The starting design was a 67-residue minibinder that laid two helices against a largely hydrophobic surface of its target, the eukaryotic Thioredoxin-like protein 4B. All structures and binding outcomes here were predicted by computation, and none came from an assay.

Target sequence: MSYILKTLRKKNEVDSIIRDTLEKVLVLRFGRPSDSACLHLDDVLCKSAREVSKFATVALVDIDSEDVQVYVNYFDITFIPSTIFFFNAHHMKMDSGMIMPFEFFQLLKIFFVGLIR

Starting design: SRPLTPEEARAERKELLQSGRAFAVLMHDIFMANIGMGALTPQTLRYAKEFSEIVDLIQEAIDEVDA

Along the binder's first helix, F23 sat among target V25, V52, F55, A56, L108 and F112, while binder L26, M27 and I30 continued the nonpolar face across target L45 and F85. Binder R13 and S19 made hydrogen bonds to the target backbone. On the second helix, Y47, F51, I54 and I58 covered the target from M100 through F105 and F112 to I116, and binder E50 formed a salt bridge with target K109. Each candidate was made from the best design so far and compared with it, and its mutations were carried forward only if predicted binding improved.

The predicted grip of the T41S candidate on the target neither tightened nor loosened. T41, in the loop between the binder's helices, only grazed target G97, and serine made no lasting contact. The methyl group that distinguishes threonine apparently contributed little, and the starting design stayed in place.

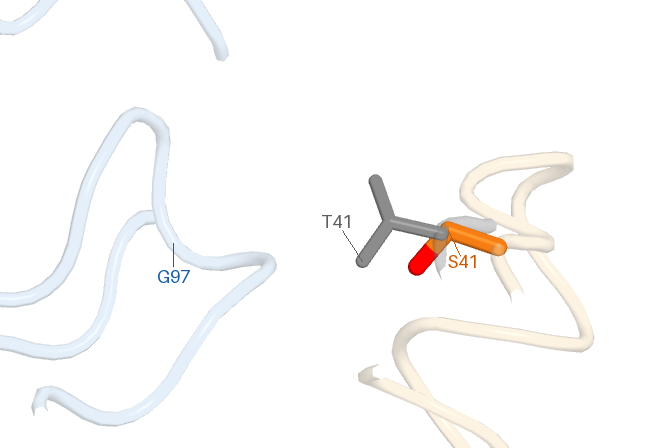
T41S near target G97, with the old side chain in gray, the new one in orange and target residues in blue. Only one of the repeated predictions is pictured each time, with dashes for its possible hydrogen bonds; the description keeps to bonds found in a majority of the models.

As a variant of the starting design, F23I was predicted to be a weaker binder. The phenylalanine had filled a hydrophobic pocket lined by target V25, V52, F55, A56, L108 and F112. With isoleucine, the binder could not be placed reliably, leaving no new contacts to interpret. A shorter, branched side chain probably could not fill the space of the ring. F23 was kept.

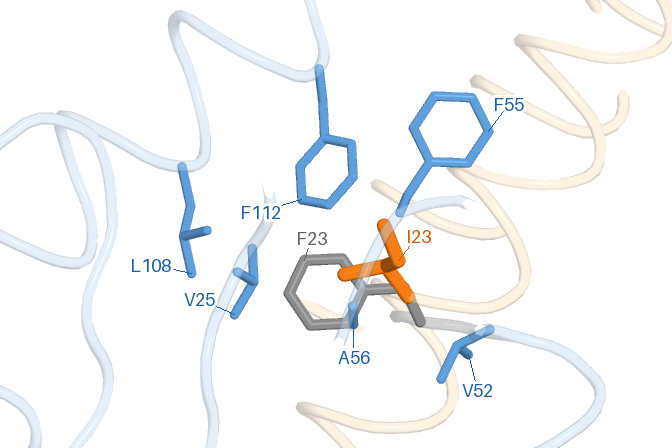
F23I with target V25, V52, F55, A56, L108 and F112.

For the E15Q candidate, the computed strength of binding persisted. E15, on the binder's first helix, had just brushed target K54, and glutamine had no stable partner on the target. The negative charge seemed dispensable, and the mutation was not carried forward.

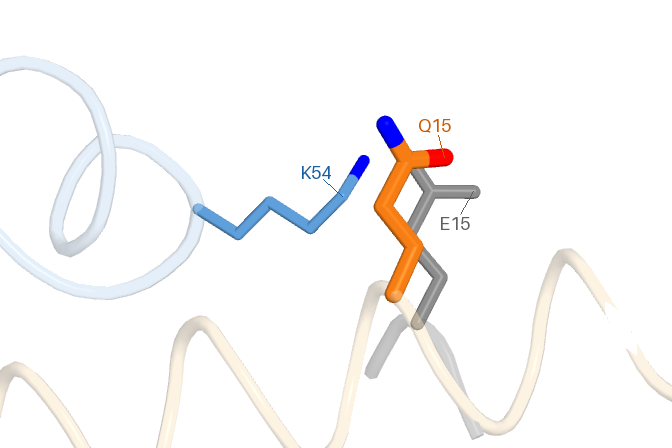
E15Q beside target K54.

With A33F, the modelled grip on the target tightened. Alanine at this first-helix position had scarcely reached target L41, whereas phenylalanine lay against target A37, H40, L41 and P81. The ring likely buried surface that a methyl group had left uncovered, outweighing a lost contact between binder I30 and target T83. This became the best design so far.

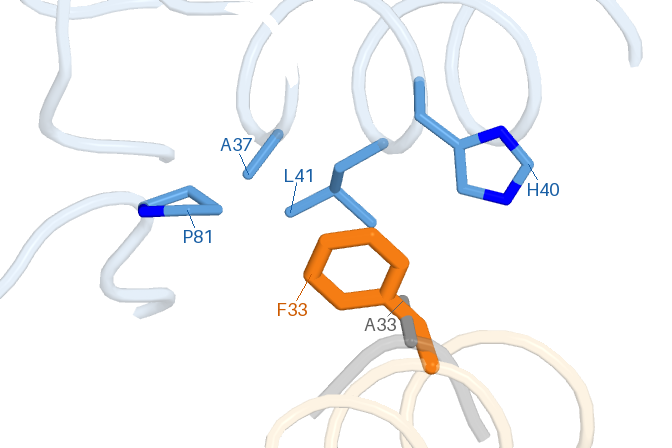
A33F with target A37, H40, L41 and P81.

R13L/S19E was predicted to bind more weakly than the best design so far. On the first helix, leucine gave up the arginine's hydrogen bonds to the backbone of target L115 and I116. Glutamate lost the serine's bond to the backbone of target E51 and rested against target E51, K54 and F55. Binder F23 and A24 also lost contact with target F112. Placing one acid beside another may have been unfavorable, but the two mutations were not separated, and both were dropped.

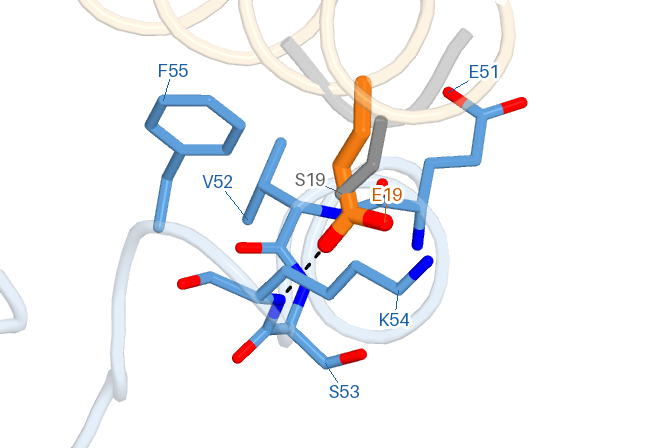
S19E beside the target stretch from E51 to F55.

For E15S/M27S, the expected strength of binding shrank. Binder position 15 remained at the fringe of target K54. M27, on the same helix, had nestled against target F85 and M100, while serine hardly reached F85. Binder I30 picked up target T83 and M94, evidently without making up the difference. A poorly filled hydrophobic gap is a plausible cause, although M27S was not tried alone. Neither mutation was kept.

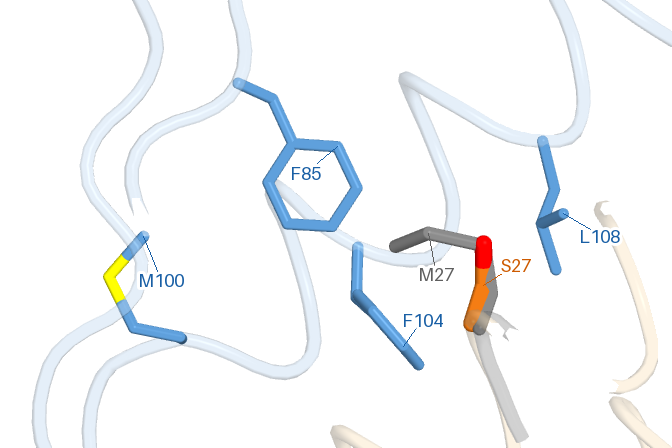
M27S with target F85, M100, F104 and L108.

The computed grip of the L57E candidate was about the same as that of the best design so far. Leucine and glutamate alike only skimmed target I116 from the second helix, so the position was probably exposed enough to tolerate a charge. Binder L57 stayed.

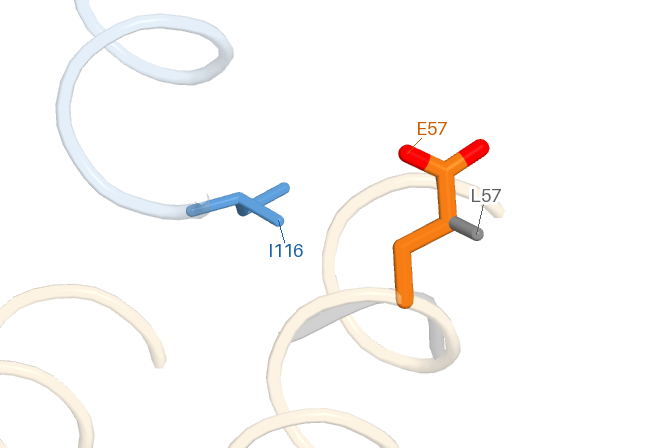
L57E beside target I116.

As a variant of the best design so far, A24I/Q43M was a weaker binder in the prediction. On the first helix, isoleucine reached target L108 as well as F112; on the second, methionine lost the glutamine's contact with target I99. Other contacts shifted too: binder I54 gained target F105 and K109, while binder F51 lost target L108. The helices may have settled differently, though neither mutation can be singled out. The pair was set aside.

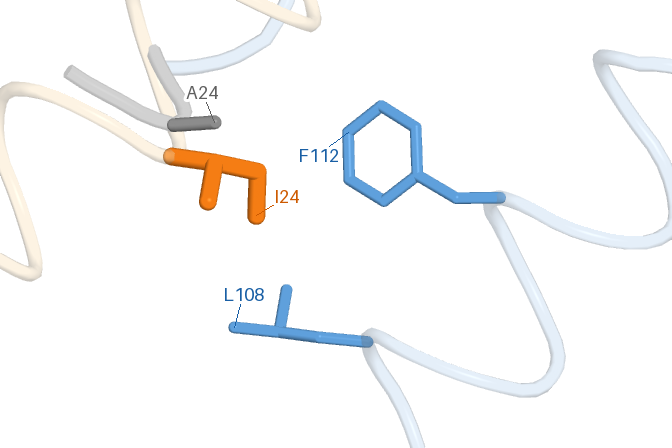
A24I with target L108 and F112.

For the E15D/F33E candidate, predicted binding strength fell. Both first-helix mutations added polar interactions, a salt bridge from aspartate to target K54 and a hydrogen bond from glutamate to target H40. Glutamate still lay against target H40 and L41, but the ring's contacts with target A37 and P81 were gone. Charged groups are costly to take out of water, so the new bonds may not have repaid the lost packing. The A33F design remained the best so far.

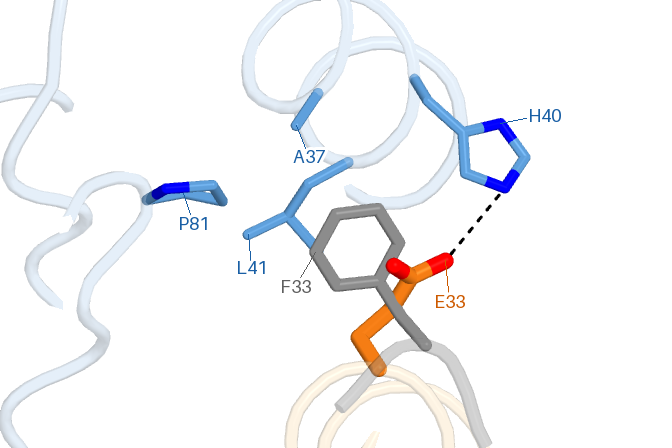
F33E with target A37, H40, L41 and P81.

The predicted grip of the V25I/F31V candidate tightened. Neither valine nor isoleucine at binder position 25 touched the target consistently, and V31, further along the first helix, only grazed target M100 where phenylalanine had pressed against it. The gains were elsewhere: binder F23 reached target F111, and binder N34 formed a hydrogen bond to the backbone of target M98. The helix may have seated better, but the contacts of the mutated residues do not explain the result. Both mutations joined A33F in the best design so far.

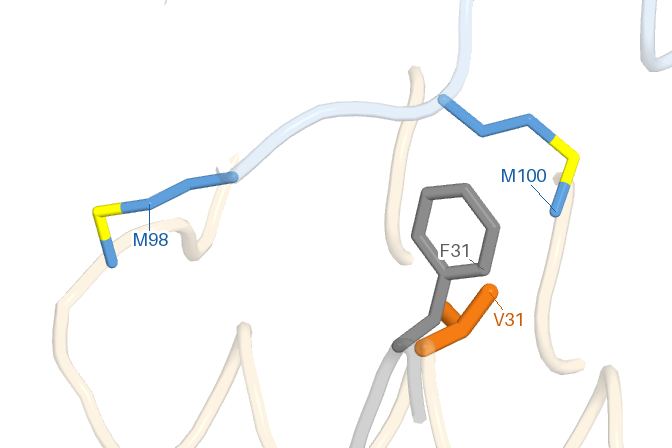
F31V near target M98 and M100.

G20F/E50D was predicted to be a far weaker binder than that design. On the first helix, the new ring met target F55, F111, F112 and L115, where glycine had made only glancing contact. However, binder F23 lost target F111 and F112, and binder M27 lost target L108, which suggests that the ring crowded out its neighbors. On the second helix, the shorter aspartate lost both the salt bridge to target K109 and the contact with target F105. Either change could have contributed, and both were discarded.

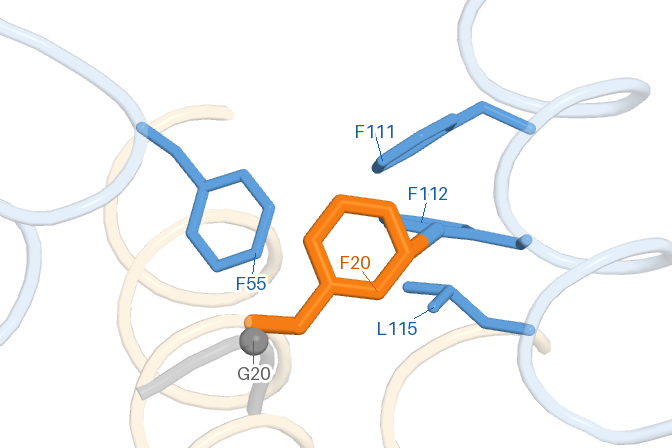
G20F with target F55, F111, F112 and L115.

For R13K/F51L, the modelled strength of binding held steady. Lysine did not maintain the arginine's hydrogen bonds to the backbone of target L115 and I116. On the second helix, leucine kept target F105 but no longer reached target M100, L108 or F112. These losses do not explain an unchanged outcome, and they suggest that some visible contacts added little. The binder retained R13 and F51.

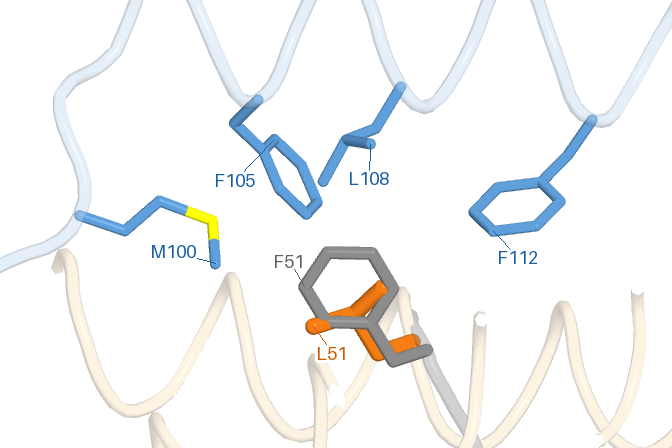
F51L with target M100, F105, L108 and F112.

With N34I, the computed grip on the target loosened. The first-helix asparagine had rested against target M98 and hydrogen-bonded to its backbone, whereas isoleucine lay against target M94 and D95. An exposed loop backbone offers polar groups that a hydrocarbon side chain cannot satisfy, which probably made asparagine the better fit. N34 was kept.

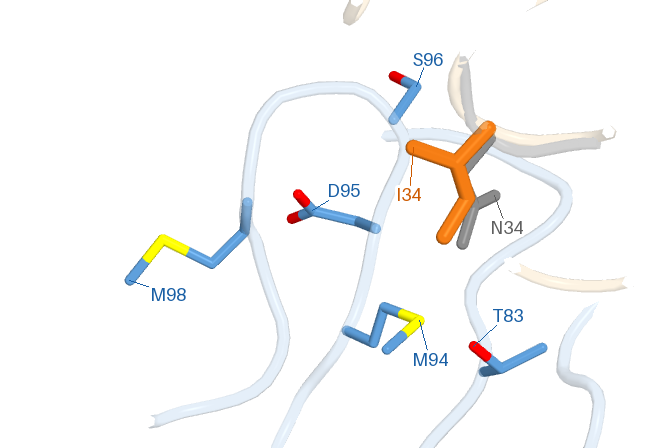
N34I with target T83, M94, D95, S96 and M98.

As a variant of the best design so far, F33Y was expected to bind far more weakly. Tyrosine kept the packing against target H40, L41 and P81, but met target A37 through a backbone hydrogen bond in place of the earlier packing. Binder M37 also lost its contact with target A37. The site may have had little room for a hydroxyl, although such modest contact changes hardly account for so large a drop. F33 stayed.

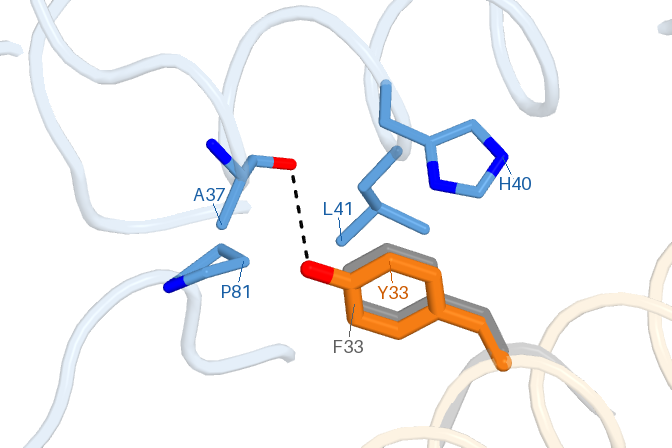
F33Y with target A37, H40, L41 and P81.

For the S19A/Y47Q candidate, predicted binding strength was essentially unchanged. On the first helix, alanine lost the hydrogen bond to the backbone of target E51 but sat against target K54 and F55. On the second, glutamine preserved the tyrosine's bond to the backbone of target M100 and its contact with target F105, perhaps enough to stand in for the ring. Neither mutation was adopted.

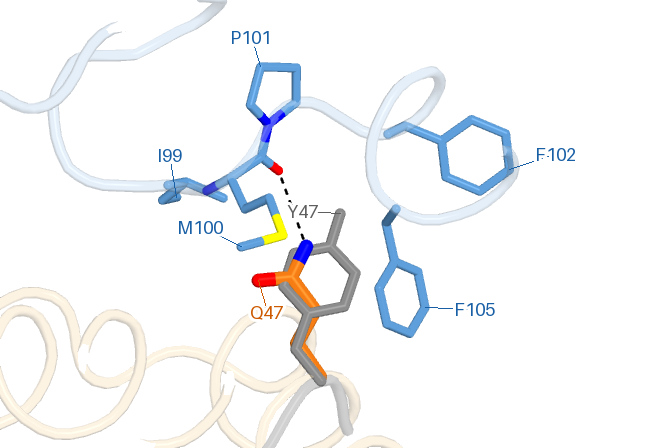
Y47Q with target I99, M100, P101, F102 and F105.

The modelled grip of the D29L candidate loosened. Both side chains lay against target V44, so the more hydrophobic one found no new partner. Nearby on the first helix, L26 and I30 lost target L45 and F23 lost target F111, although binder M27 and M37 gained target M100 and P81, respectively. Leucine may have nudged the helix into a poorer position. D29 was retained.

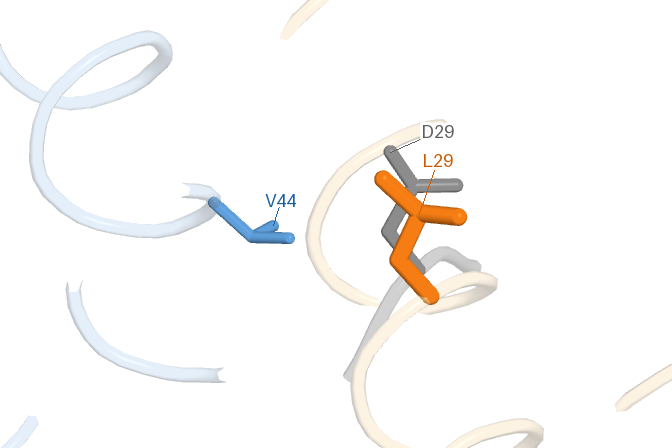
D29L beside target V44.

F51Y was computed to be a weaker binder than the best design so far. Tyrosine held on to target F105 but lost target M100, L108 and F112, and binder Y47 lost its hydrogen bond to the backbone of target M100. Leucine had given up the same packing in R13K/F51L without a net penalty, so the cost more likely came from accommodating the hydroxyl and disturbing neighboring contacts. F51 was kept.

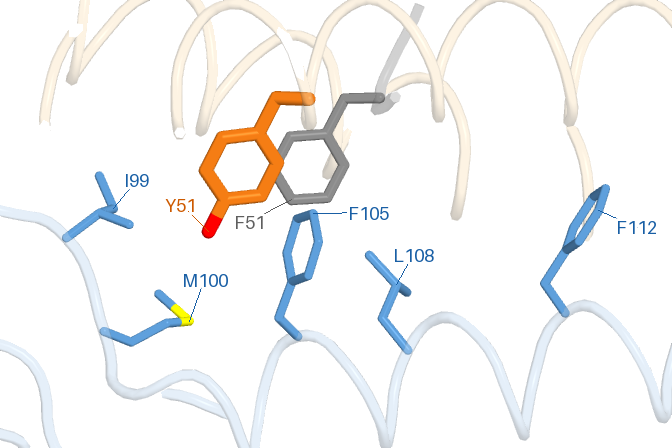
F51Y with target I99, M100, F105, L108 and F112.

For the I54Y candidate, the predicted strength of binding grew. Isoleucine on the second helix had touched target F112, and tyrosine extended that contact to target V113. Elsewhere, binder L16 and S19 made new contacts with target K54 and binder I30 regained target T83, while some contacts lapsed, including that of binder F23 with target F111. Broader coverage of the target's nonpolar helix plausibly drove the gain, and the mutation was carried forward.

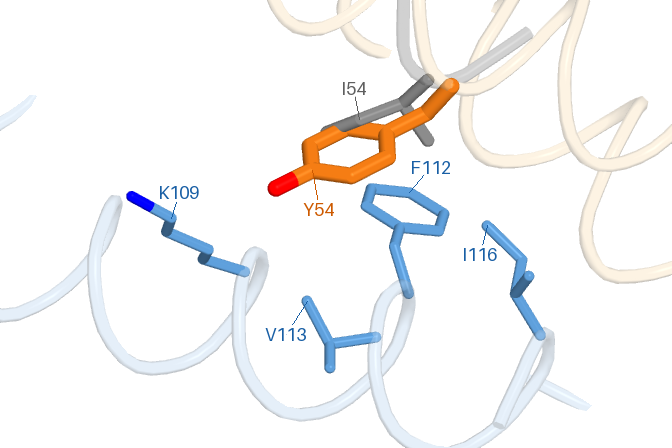
I54Y with target K109, F112, V113 and I116.

The best design overall was V25I/F31V/A33F/I54Y. It was predicted to bind far better than the starting design, and its interface was modelled with confidence.

Final design: SRPLTPEEARAERKELLQSGRAFAILMHDIVMFNIGMGALTPQTLRYAKEFSEYVDLIQEAIDEVDA

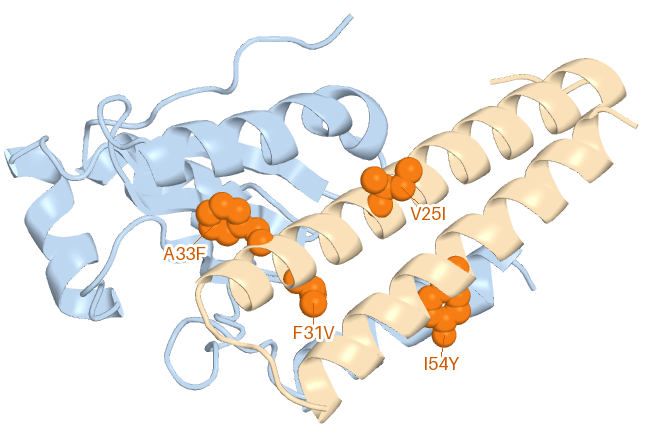
The final complex, with the target in pale blue, the binder in pale orange and the side chains of V25I/F31V/A33F/I54Y as orange spheres.

Against this target, the predictions favored a continuous hydrophobic face with aromatic rings at particular sites. On the binder, these were F23 in the pocket around target V52 and F55, F33 against target H40, L41 and P81, and Y54 across target F112 and V113. Binder L26, M27, I30 and F51 supplied the nonpolar packing between them. Polar residues had a place too: binder N34, bonded to the backbone of target M98, did better than isoleucine, and binder D29 did better than leucine. Binder I25 and V31 were favored as a pair, with their separate contributions unknown. Binder positions 15, 41 and 57 tolerated the single mutations tried there.

The predictions argued against isoleucine at binder position 23 and against tyrosine at 51 or, especially, 33. With less certainty, because each came with a second mutation, they also disfavored added bulk at binder positions 20 and 24, serine at 27, and glutamate at 19 or 33. An extra hydrogen bond or salt bridge did not ensure better predicted binding. Larger side chains were favored where they reached additional nonpolar target surface while leaving the central packing largely intact.